# Antibody Fv variants against a Xanthomonadaceae DUF2141 protein

Target, a DUF2141 domain-containing protein from Xanthomonadaceae: MHRFARRAFLLSSLLATTTVGAQAAELTVVLHDVRAQAGLIKIALVDSQEGWEGKAAPVQATGAPPSGGQATFVFEDLKPGAYAVLVTHDENGNGKLDSNMIGMPIEAYGFSNNPRVMRKPTWDEARIEVGADDAAIDITLR

Starting Fv: VH: QVQLVQSGAEVKKPGASVKVSCKAFGYTLTNAIIHWVRQAPGQGLEWVGWIFLENGKTNYAQKFQGRVTMTRDTSISTAYMELSRLRSDDTAVYYCARQDLPAPNKDIWGQGTMVTVSS VL: DIQMTQSPSSVSASVGDRVTIACRASESIGFYLNWYQQRPGKAPQLLIYAATRLNSGVPSRFSGSGSGTDFTLTINSLQPEDFATYYCQQYNSIRWTFGGGTKLEIK

In silico complex, binder last:
């Protein structure tokens, strides 16, 4: 029986290289231009067209109250692949943003890649690639 | 390993106040939200409010507005909830729960503090 | 505030059974829903977040489904340790609200 290198299976005492504990990447998202200091900043990470369209659950989703003009969120344990980030700032904290996010936003929001469109961006416009290494992106709220 | 340890059980008279502490171990009590949730005997969970540890901002359930004060002392990794003008229907177990903002998919709960309000 | 209605309030079942628990929100909460398990004398434990995502260490016999206003927790092949009280909880708004709970009892 032989031990073996990375990316091949070595059984018994190291025989096939498996990718050792497939490295989970972190994605750090830094929000800029947080204009209001009230309410809840809501952020969602999706990994598919269906997730982007709200037809499937996000990979992770959370919210935080604002603290200053910037906010930072870290998504851990990400497998390599395509992702997109949607941010909304529910400035009164009541949870009611959904009817306006798709067409004409009333409160601040942002998307990965900061697409410059007058509508909700497509999945392809917002998507980013997360590899095996940690990554960081900047999103400017509008 | 993060752990939240709450202060011990309290027995109070109607009209008094109680202050419950929630101390974090194995992690700094910063950049997180501490929620307070209570549970009367045999009843469900009831949200009391939260405090944002970074800046001390709070939000309270309407039912407790005016009677509850949440504070924190980040130098000792401790959050506090004070409930005033106690009445018998405030008898409950009071939990603190941490919402970790850098890793937003996990909650950690304290063991609970029994507060008994009786004449 | 967003009202969370949970049903049934209790269910009696045997080891090996499949159980479903429903949770309804008074308005759309998207996927911003948690499920908790609470054993007697213990703090609640997070089972499911974002409506459908299993928390680390949670057995695969637990699953969550739904979005918007209607959500379901399913437990396949009940084990003795699953007899507890279950709560749904929304975090779509800055103010949390919980369902009334479902007590799962051994038959």
């Amino acid at each position: 029986m032989h031990r073996f290198a990375r990316r091949a299976f070595l059984l018994s005492s190291l025989l096939a290289t498996t990718t050792v504990g497939a490295q989970a990447a972190e994605l750090t998202v830094v929000l800029h231009d947080v204009r209001a200091q009230a309410g809840l900043i809501k952020i969602a990470l999706v990994d598919s067209q269906e997730g982007w369209e709200g037809k499937a659950a996000p990979v992770q989703a959370t919210g935080a109250p604002p603290s200053g003009g910037q906010a930072t969120f870290v998504f851990e344990d990400l497998k390599p692949g395509a992702y997109a980030v949607l941010v909304t700032h529910d400035e009164n904290g009541n949870g009611k943003l959904d009817s306006n996010m798709i067409g004409m936003p009333i409160e601040a929001y942002g998307f990965s890649n900061n697409p410059r469109v007058m509508r909700k961006p497509t999945w392809d416009e917002a998507r980013i690639e997360v590899g095996a290494d940690d990554a960081a992106i900047d999103i400017t709220l509008r | 390993q993060v752990q939240l340890v709450q202060s011990g059980a309290e027995v109070k008279k109607p009209g008094a106040s109680v202050k419950v502490s929630c101390k974090a171990f194995g992690y700094t009590l910063t950049n997180a939200i501490i929620h307070w949730v209570r549970q009367a005997p045999g009843q469900g969970l009831e949200w009391v409010g939260w405090i944002f540890l970074e800046n001390g901002k709070t939000n309270y359930a309407q039912k407790f507005q005016g009677r509850v004060t949440m504070t924190r002392d980040t130098s000792i990794s401790t959050a506090y909830m004070e409930l005033s003008r106690l009445r018998s229907d405030d008898t409950a177990v009071y939990y603190c729960a941490r919402q970790d903002l850098p890793a937003p998919n996990k909650d950690i709960w304290g063991q609970g503090t029994m507060v008994t309000v009786s004449s | 505030d967003i009202q969370m209605t949970q049903s049934p309030s209790s269910v009696s079942a045997s080891v090996g059974d499949r159980v479903t628990i429903a949770c309804r929100a008074s308005e759309s909460i998207g996927f911003y829903l948690n499920w908790y398990q609470q054993r007697p004398g213990k703090a609640p434990q997070l089972l499911i977040y974002a409506a459908t995502r299993l928390n680390s260490g949670v057995p695969s016999r637990f699953s969550g489904s739904g979005s918007g206003t209607d959500f379901t927790l399913t437990i396949n092949s009940l084990q003795p340790e699953d007899f507890a009280t279950y709560y749904c909880q929304q975090y779509n708004s800055i103010r949390w609200t919980f369902g009334g709970g479902t007590k799962l009892e051994i038959k």

The site spans several target strands and their adjoining loops. In the starting design, heavy chain (HC) Ile33, Trp50 and Phe52 gather around target Pro65, and HC Gln99 hydrogen-bonds to target Thr62 and the Gly63 backbone. Light chain (LC) Phe31 lies along the target loop from Lys55 to Pro58, while LC Tyr32 and Asn92 meet target Lys42.

Residues marked HC or LC belong to the binder, and numbering is sequential along each chain. All structures and effects on binding here come from computation, with nothing measured. Each trial is built on and compared with the template, the best design so far.

## CDR-H3 and the light-chain loops

Trial 1, HC P102N, is predicted to be helpful. The proline only grazes target Val74 and Phe75, and the asparagine is just as loosely placed against Val74 and Glu76. These contacts do not explain the gain, though removing the proline ring may let the loop settle more comfortably. HC Asn102 enters the template.

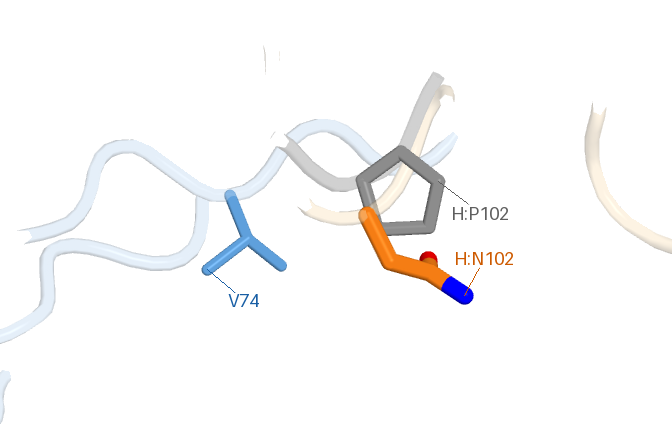
HC P102N beside target Val74, with the old side chain gray, the new one orange and the target blue. Only one of the repeated predictions is pictured each time, with dashes for its possible hydrogen bonds; the text counts only contacts that most of the models share.

Trial 2 combines LC T52V and LC N55Q, and the prediction is that the pair is helpful. LC Thr52 rests against target Ala57, which the valine hardly reaches, and LC position 55 has no lasting target contact before or after. HC Lys106 also loses its salt bridge to target Asp77. Nothing here accounts for the improvement, and neither replacement can be credited alone. Both are carried forward.

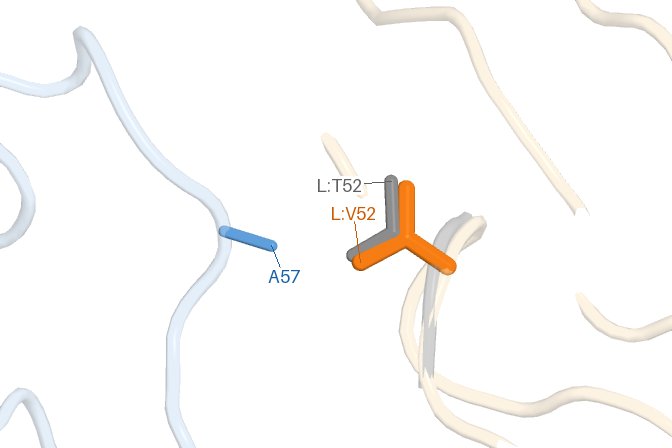
LC T52V beside target Ala57.

In trial 3, LC F31D with LC I94R is predicted to be very harmful. In the template, LC Phe31 covers target Ala56, Ala57 and Pro58, and LC Ile94 sits against target Gly39. The variant cannot be placed reliably, so its contacts are unknown. Putting charges where nonpolar side chains pack probably carries a desolvation cost, but the two effects cannot be separated. The template stands.

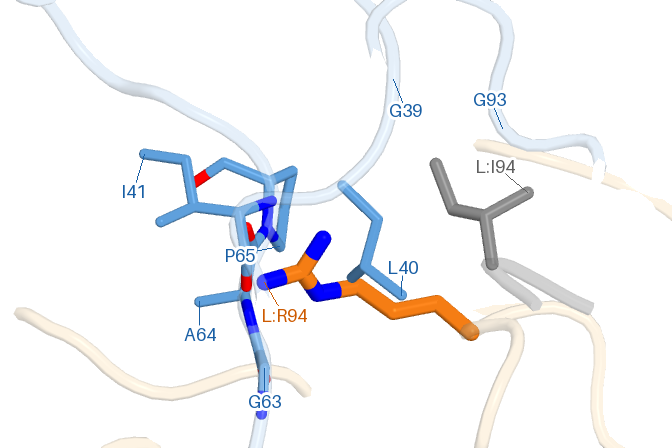
LC I94R, with the variant laid onto the template's pose, near target Gly39, Leu40, Ile41 and Pro65.

## CDR-H3 and CDR-H2

HC P104D, in trial 4, is predicted to be harmful and is not kept. The proline packs against target Thr62 and Phe75, whereas the aspartate lies near the acidic Glu76 and Asp77. HC Leu101 loses its backbone hydrogen bond with target Val74, although HC Glu54 gains a bond to target Ser67. Repulsion between like charges plausibly unsettles the loop.

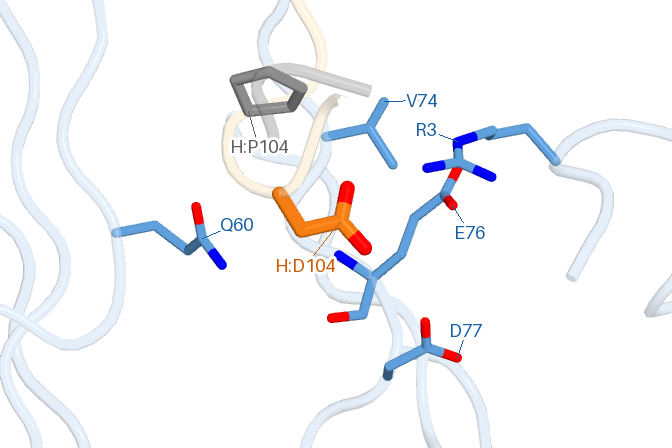
HC P104D, with the old binder laid onto the new pose, near target Gln60, Val74, Glu76 and Asp77.

Trial 5 makes HC F52H, which is predicted to be harmless but brings no gain. The phenylalanine lies against target Pro65, while the smaller, more polar histidine only brushes Pro65 and Ser67. HC Leu101 loses its backbone bond to target Val74, and HC Asn102 its packing there. New packing by LC Tyr32, Val52 and Arg53, on target Thr62, Ala57 and Val59 respectively, may compensate. The template keeps phenylalanine.

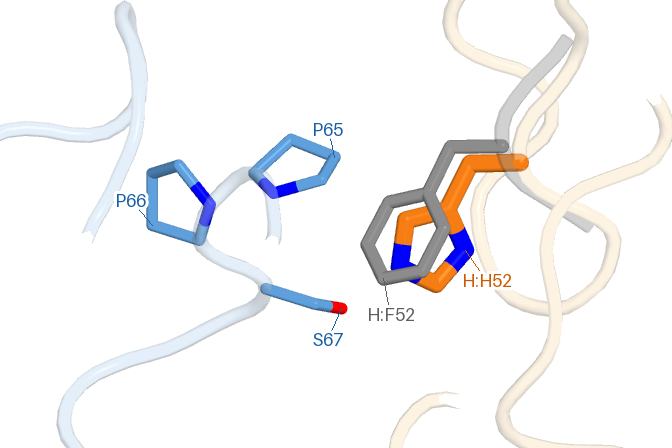
HC F52H, with the old binder laid onto the new pose, beside target Pro65, Pro66 and Ser67.

For trial 6, HC N55Q, the predicted effect is harmful. Both amides hydrogen-bond to target Ser67, and the longer glutamine also packs against it. HC Lys57 even gains a bond to the backbone of target Pro66. The contacts therefore leave the loss unexplained, though an extra rotatable bond may make glutamine costlier to hold in place. Asparagine stays.

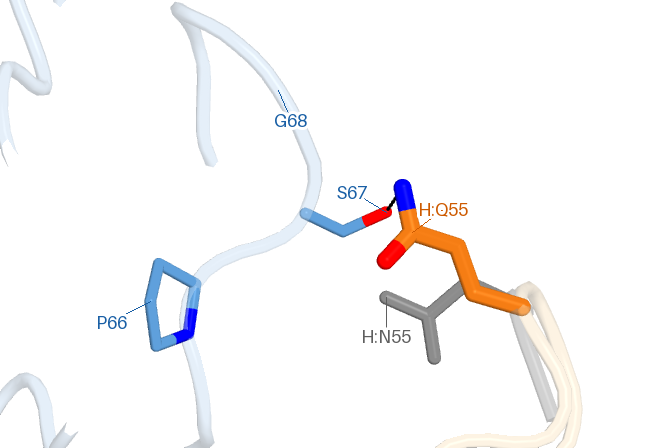
HC N55Q beside target Pro66, Ser67 and Gly68.

Trial 7, HC P104V, is predicted to be very helpful. Valine keeps the proline's contacts with target Thr62 and Phe75, extends them to Ala61 and Phe73, and forms a backbone-to-backbone hydrogen bond with Val74. Nearby, HC Asn105 gains a bond to the backbone of target Ala61, and HC Lys106 recovers its salt bridge with target Asp77.

Proline has no backbone NH to donate. Valine has one, favors an extended backbone and offers a compact nonpolar side chain, a combination that probably suits pairing with this strand beside its aromatic rings. This variant becomes the template.

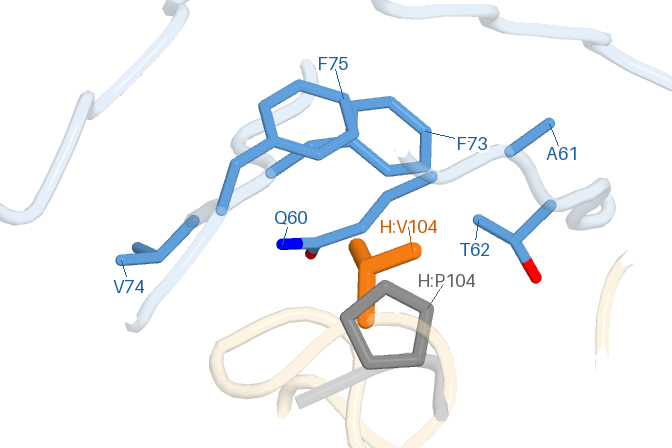
HC P104V among target Ala61, Thr62, Phe73, Val74 and Phe75.

Together, HC K57R and HC V104Y are predicted to be very harmful in trial 8. The arginine keeps the lysine's bond to the backbone of target Gln37 and adds packing there. The tyrosine loses the valine's packing and backbone bond, and merely skims target Glu76. HC Asn31, Ile33 and Phe52 lose contacts with target Thr72, Ala64 and Ser67 respectively, while LC Ile94 gains packing and a backbone bond at target Gly93. This suggests that an oversized ring shifts the whole Fv, although neither replacement is tested alone. The template is unchanged.

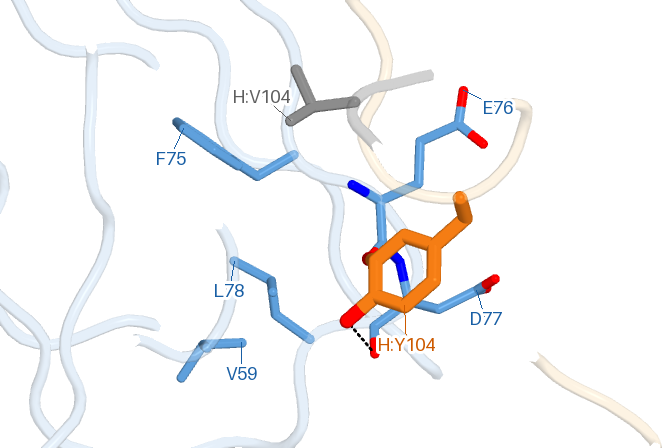
HC V104Y, with the old binder laid onto the new pose, near target Val59, Phe75, Glu76 and Asp77.

Trial 9 introduces HC K106H, a replacement predicted to be harmful. The lysine lies along target Glu76 and forms salt bridges with Glu76 and Asp77. Histidine, shorter and mostly uncharged at neutral pH, offers only a hydrogen bond to Glu76, and HC Asn102 stops packing against target Val74. Weaker charge pairing is the likely cost, and lysine is retained.

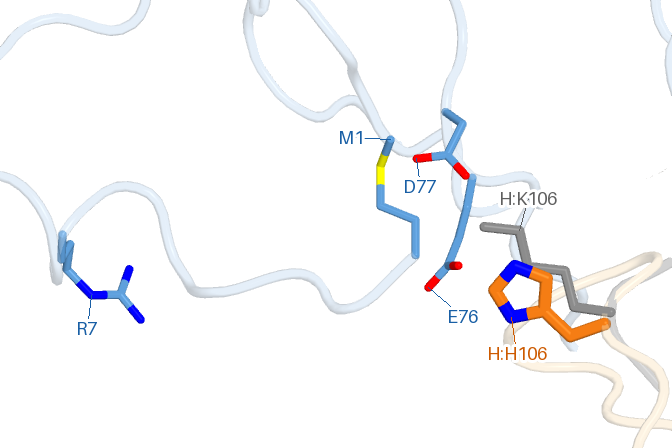
HC K106H near target Met1, Arg7, Glu76 and Asp77.

## CDR-H1, CDR-L3 and CDR-L1

In trial 10, HC Y27H is predicted to be harmless, leaving the design about level with the template. Neither ring makes a sustained contact with the target, which fits the lack of effect. The replacement is not carried forward.

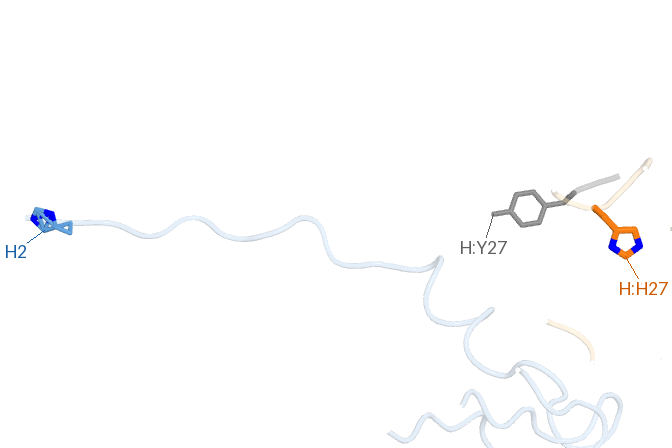
HC Y27H with target His2.

The prediction for trial 11, LC S93I, is also neutral. Serine has only a glancing contact with target Leu40, and isoleucine does little more at Leu40 and Gly93. HC Val104 picks up packing against target Gln60. The added nonpolar bulk apparently finds little to bury itself against, and the template keeps serine.

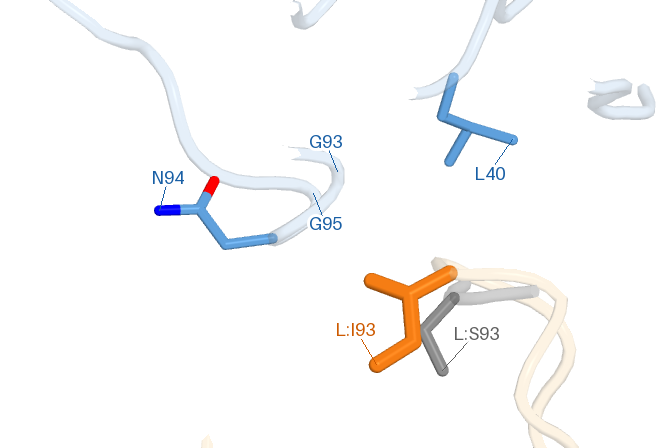
LC S93I near target Leu40, Gly93, Asn94 and Gly95.

LC Y32H, in trial 12, is predicted to be harmless. The tyrosine packs against target Ala61 and Thr62, while histidine only just reaches Ala61, and HC Val104 loses contact with target Phe73. These particular contacts seem to contribute little, since the variant ranks about the same without them. It does not displace the template.

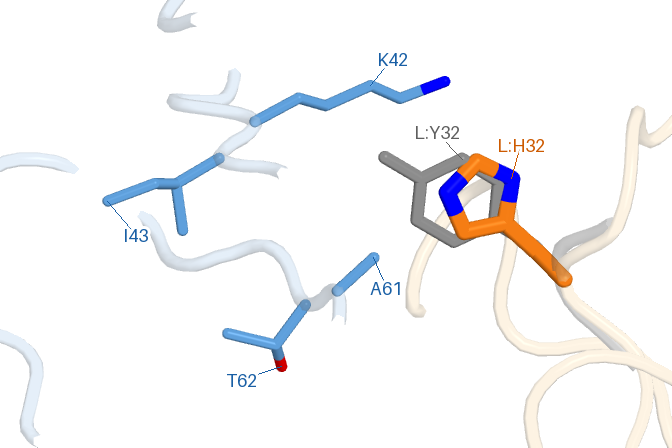
LC Y32H near target Lys42, Ile43, Ala61 and Thr62.

Trial 13 makes LC Y32F, with no appreciable change predicted. Phenylalanine preserves the tyrosine's packing on target Ala61 and Thr62 and also meets Lys42. Taken with the histidine variant, this suggests that the hydroxyl is dispensable and that several kinds of ring fit here. Tyrosine remains in the template.

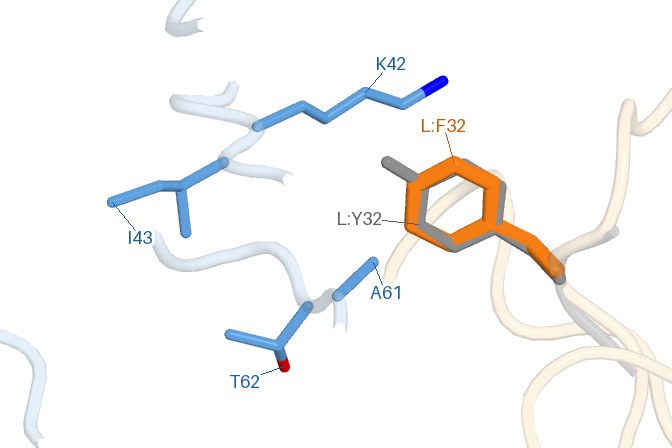
LC Y32F near target Lys42, Ile43, Ala61 and Thr62.

## CDR-H3, CDR-L1 and CDR-L3

Trial 14 pairs HC N102W with HC K106H and is predicted to be very harmful. In the template, HC Asn102 rests on target Val74, and HC Lys106 pairs with target Glu76 and Asp77. No dependable bound arrangement emerges for the variant. Histidine alone does less damage in trial 9, so the bulky tryptophan probably adds to the loss, by itself or in combination. Neither is kept.

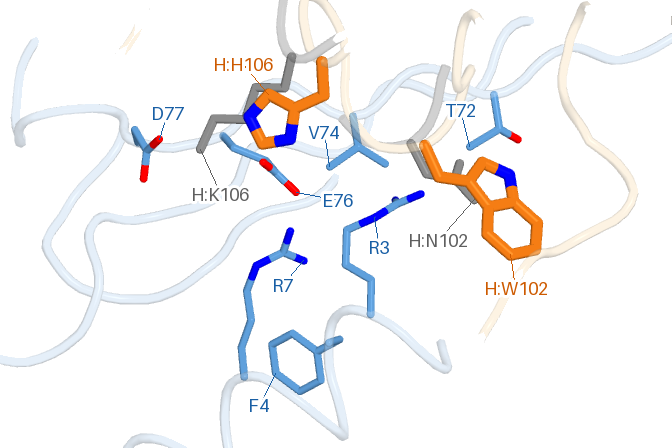
HC N102W and HC K106H with target Thr72, Val74, Glu76 and Asp77.

A very harmful effect is predicted for LC F31S with LC S93T in trial 15. LC Phe31 spans target Lys55 to Pro58, whereas serine retains only a faint contact with Ala57. LC position 93 trades its slight touch on target Leu40 for packing against Lys96. HC Val104 loses target Phe73, and HC Asn105 loses its hold on target Gln60 and Ala61. Removing the broad ring is the likelier cause, since LC position 93 tolerates isoleucine, but threonine is not tested alone. The template stands.

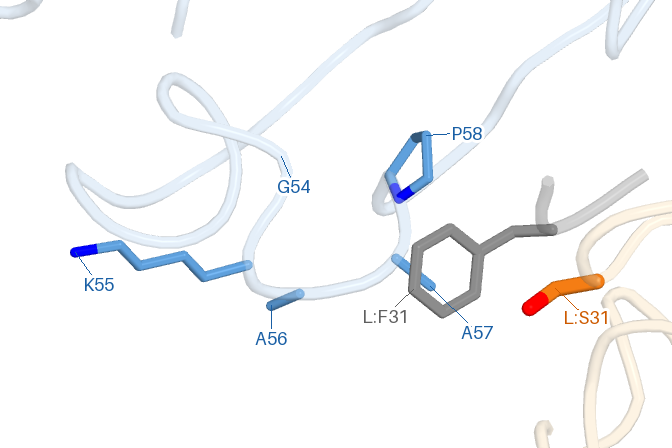
LC F31S beside the target loop from Gly54 to Pro58.

In trial 16, LC N92Y and LC I94V are together predicted to be harmless. Tyrosine keeps the backbone hydrogen bond to target Lys42 but gives up the asparagine's side-chain bond. In exchange it packs against target Lys42 and Gly95 and bonds to the Gly95 backbone. Valine holds the isoleucine's contact with target Leu40 and adds Gly39. Gains and losses appear to balance, and the pair is not adopted.

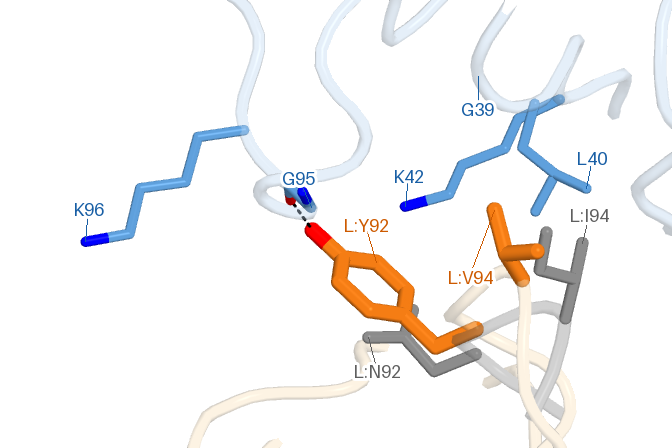
LC N92Y and LC I94V near target Gly39, Leu40, Lys42 and Gly95.

Trial 17, HC L101V, is predicted to be very harmful. Leucine packs against target Ala64 and Phe73 while its backbone bonds to that of Val74. Valine makes only marginal contact with these residues and Gly63. HC Val104 and Asn105 also lose packing on target Phe73 and Gln60 respectively. Although still hydrophobic, valine is shorter and branches closer to the backbone, so it probably cannot fill the same space and the loop loosens. Leucine stays.

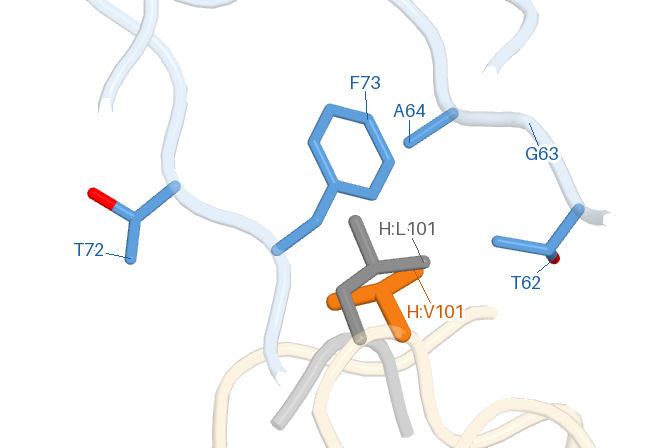
HC L101V among target Thr62, Gly63, Ala64, Thr72 and Phe73.

## The whole interface

The best design overall is the trial 7 variant, carrying HC P102N, HC P104V, LC T52V and LC N55Q. It is predicted to bind far better than the starting Fv, and its interface is modelled with confidence.

Final Fv: VH: QVQLVQSGAEVKKPGASVKVSCKAFGYTLTNAIIHWVRQAPGQGLEWVGWIFLENGKTNYAQKFQGRVTMTRDTSISTAYMELSRLRSDDTAVYYCARQDLNAVNKDIWGQGTMVTVSS VL: DIQMTQSPSSVSASVGDRVTIACRASESIGFYLNWYQQRPGKAPQLLIYAAVRLQSGVPSRFSGSGSGTDFTLTINSLQPEDFATYYCQQYNSIRWTFGGGTKLEIK

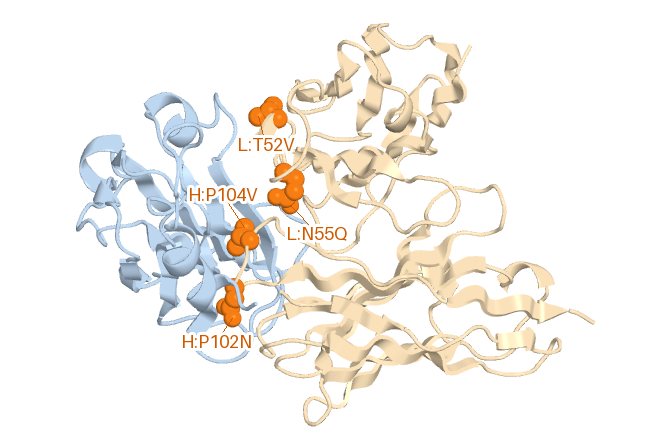
The final complex, with the target pale blue, the binder pale orange and the side chains that differ from the start as orange spheres.

The predictions favor a CDR-H3 that pairs its backbone with target Val74 and sets well-sized nonpolar side chains against the neighboring strand surface. That means leucine at HC 101 to reach target Ala64 and Phe73, and valine at HC 104 to cover Ala61, Thr62, Phe73 and Phe75. They also prefer asparagine to proline at HC 102, and a positively charged lysine at HC 106 opposite target Glu76 and Asp77.

Around this core, they favor asparagine at HC 55 beside target Ser67, and probably phenylalanine at LC 31 over the target's Lys55 to Pro58 loop, though that evidence comes only from paired replacements. LC Val52 and Gln55 are likewise supported only as a pair. HC 27 and 52 and LC 32 and 93 tolerate the single replacements tried, and LC 92 and 94 accept tyrosine and valine together.

The predictions disfavor aspartate at HC 104 near the acidic patch, a shorter side chain at HC 101, a longer amide at HC 55 and loss of charge at HC 106. They also disfavor the combinations that put large aromatic rings at HC 102 or 104, or charges at LC 31 and 94.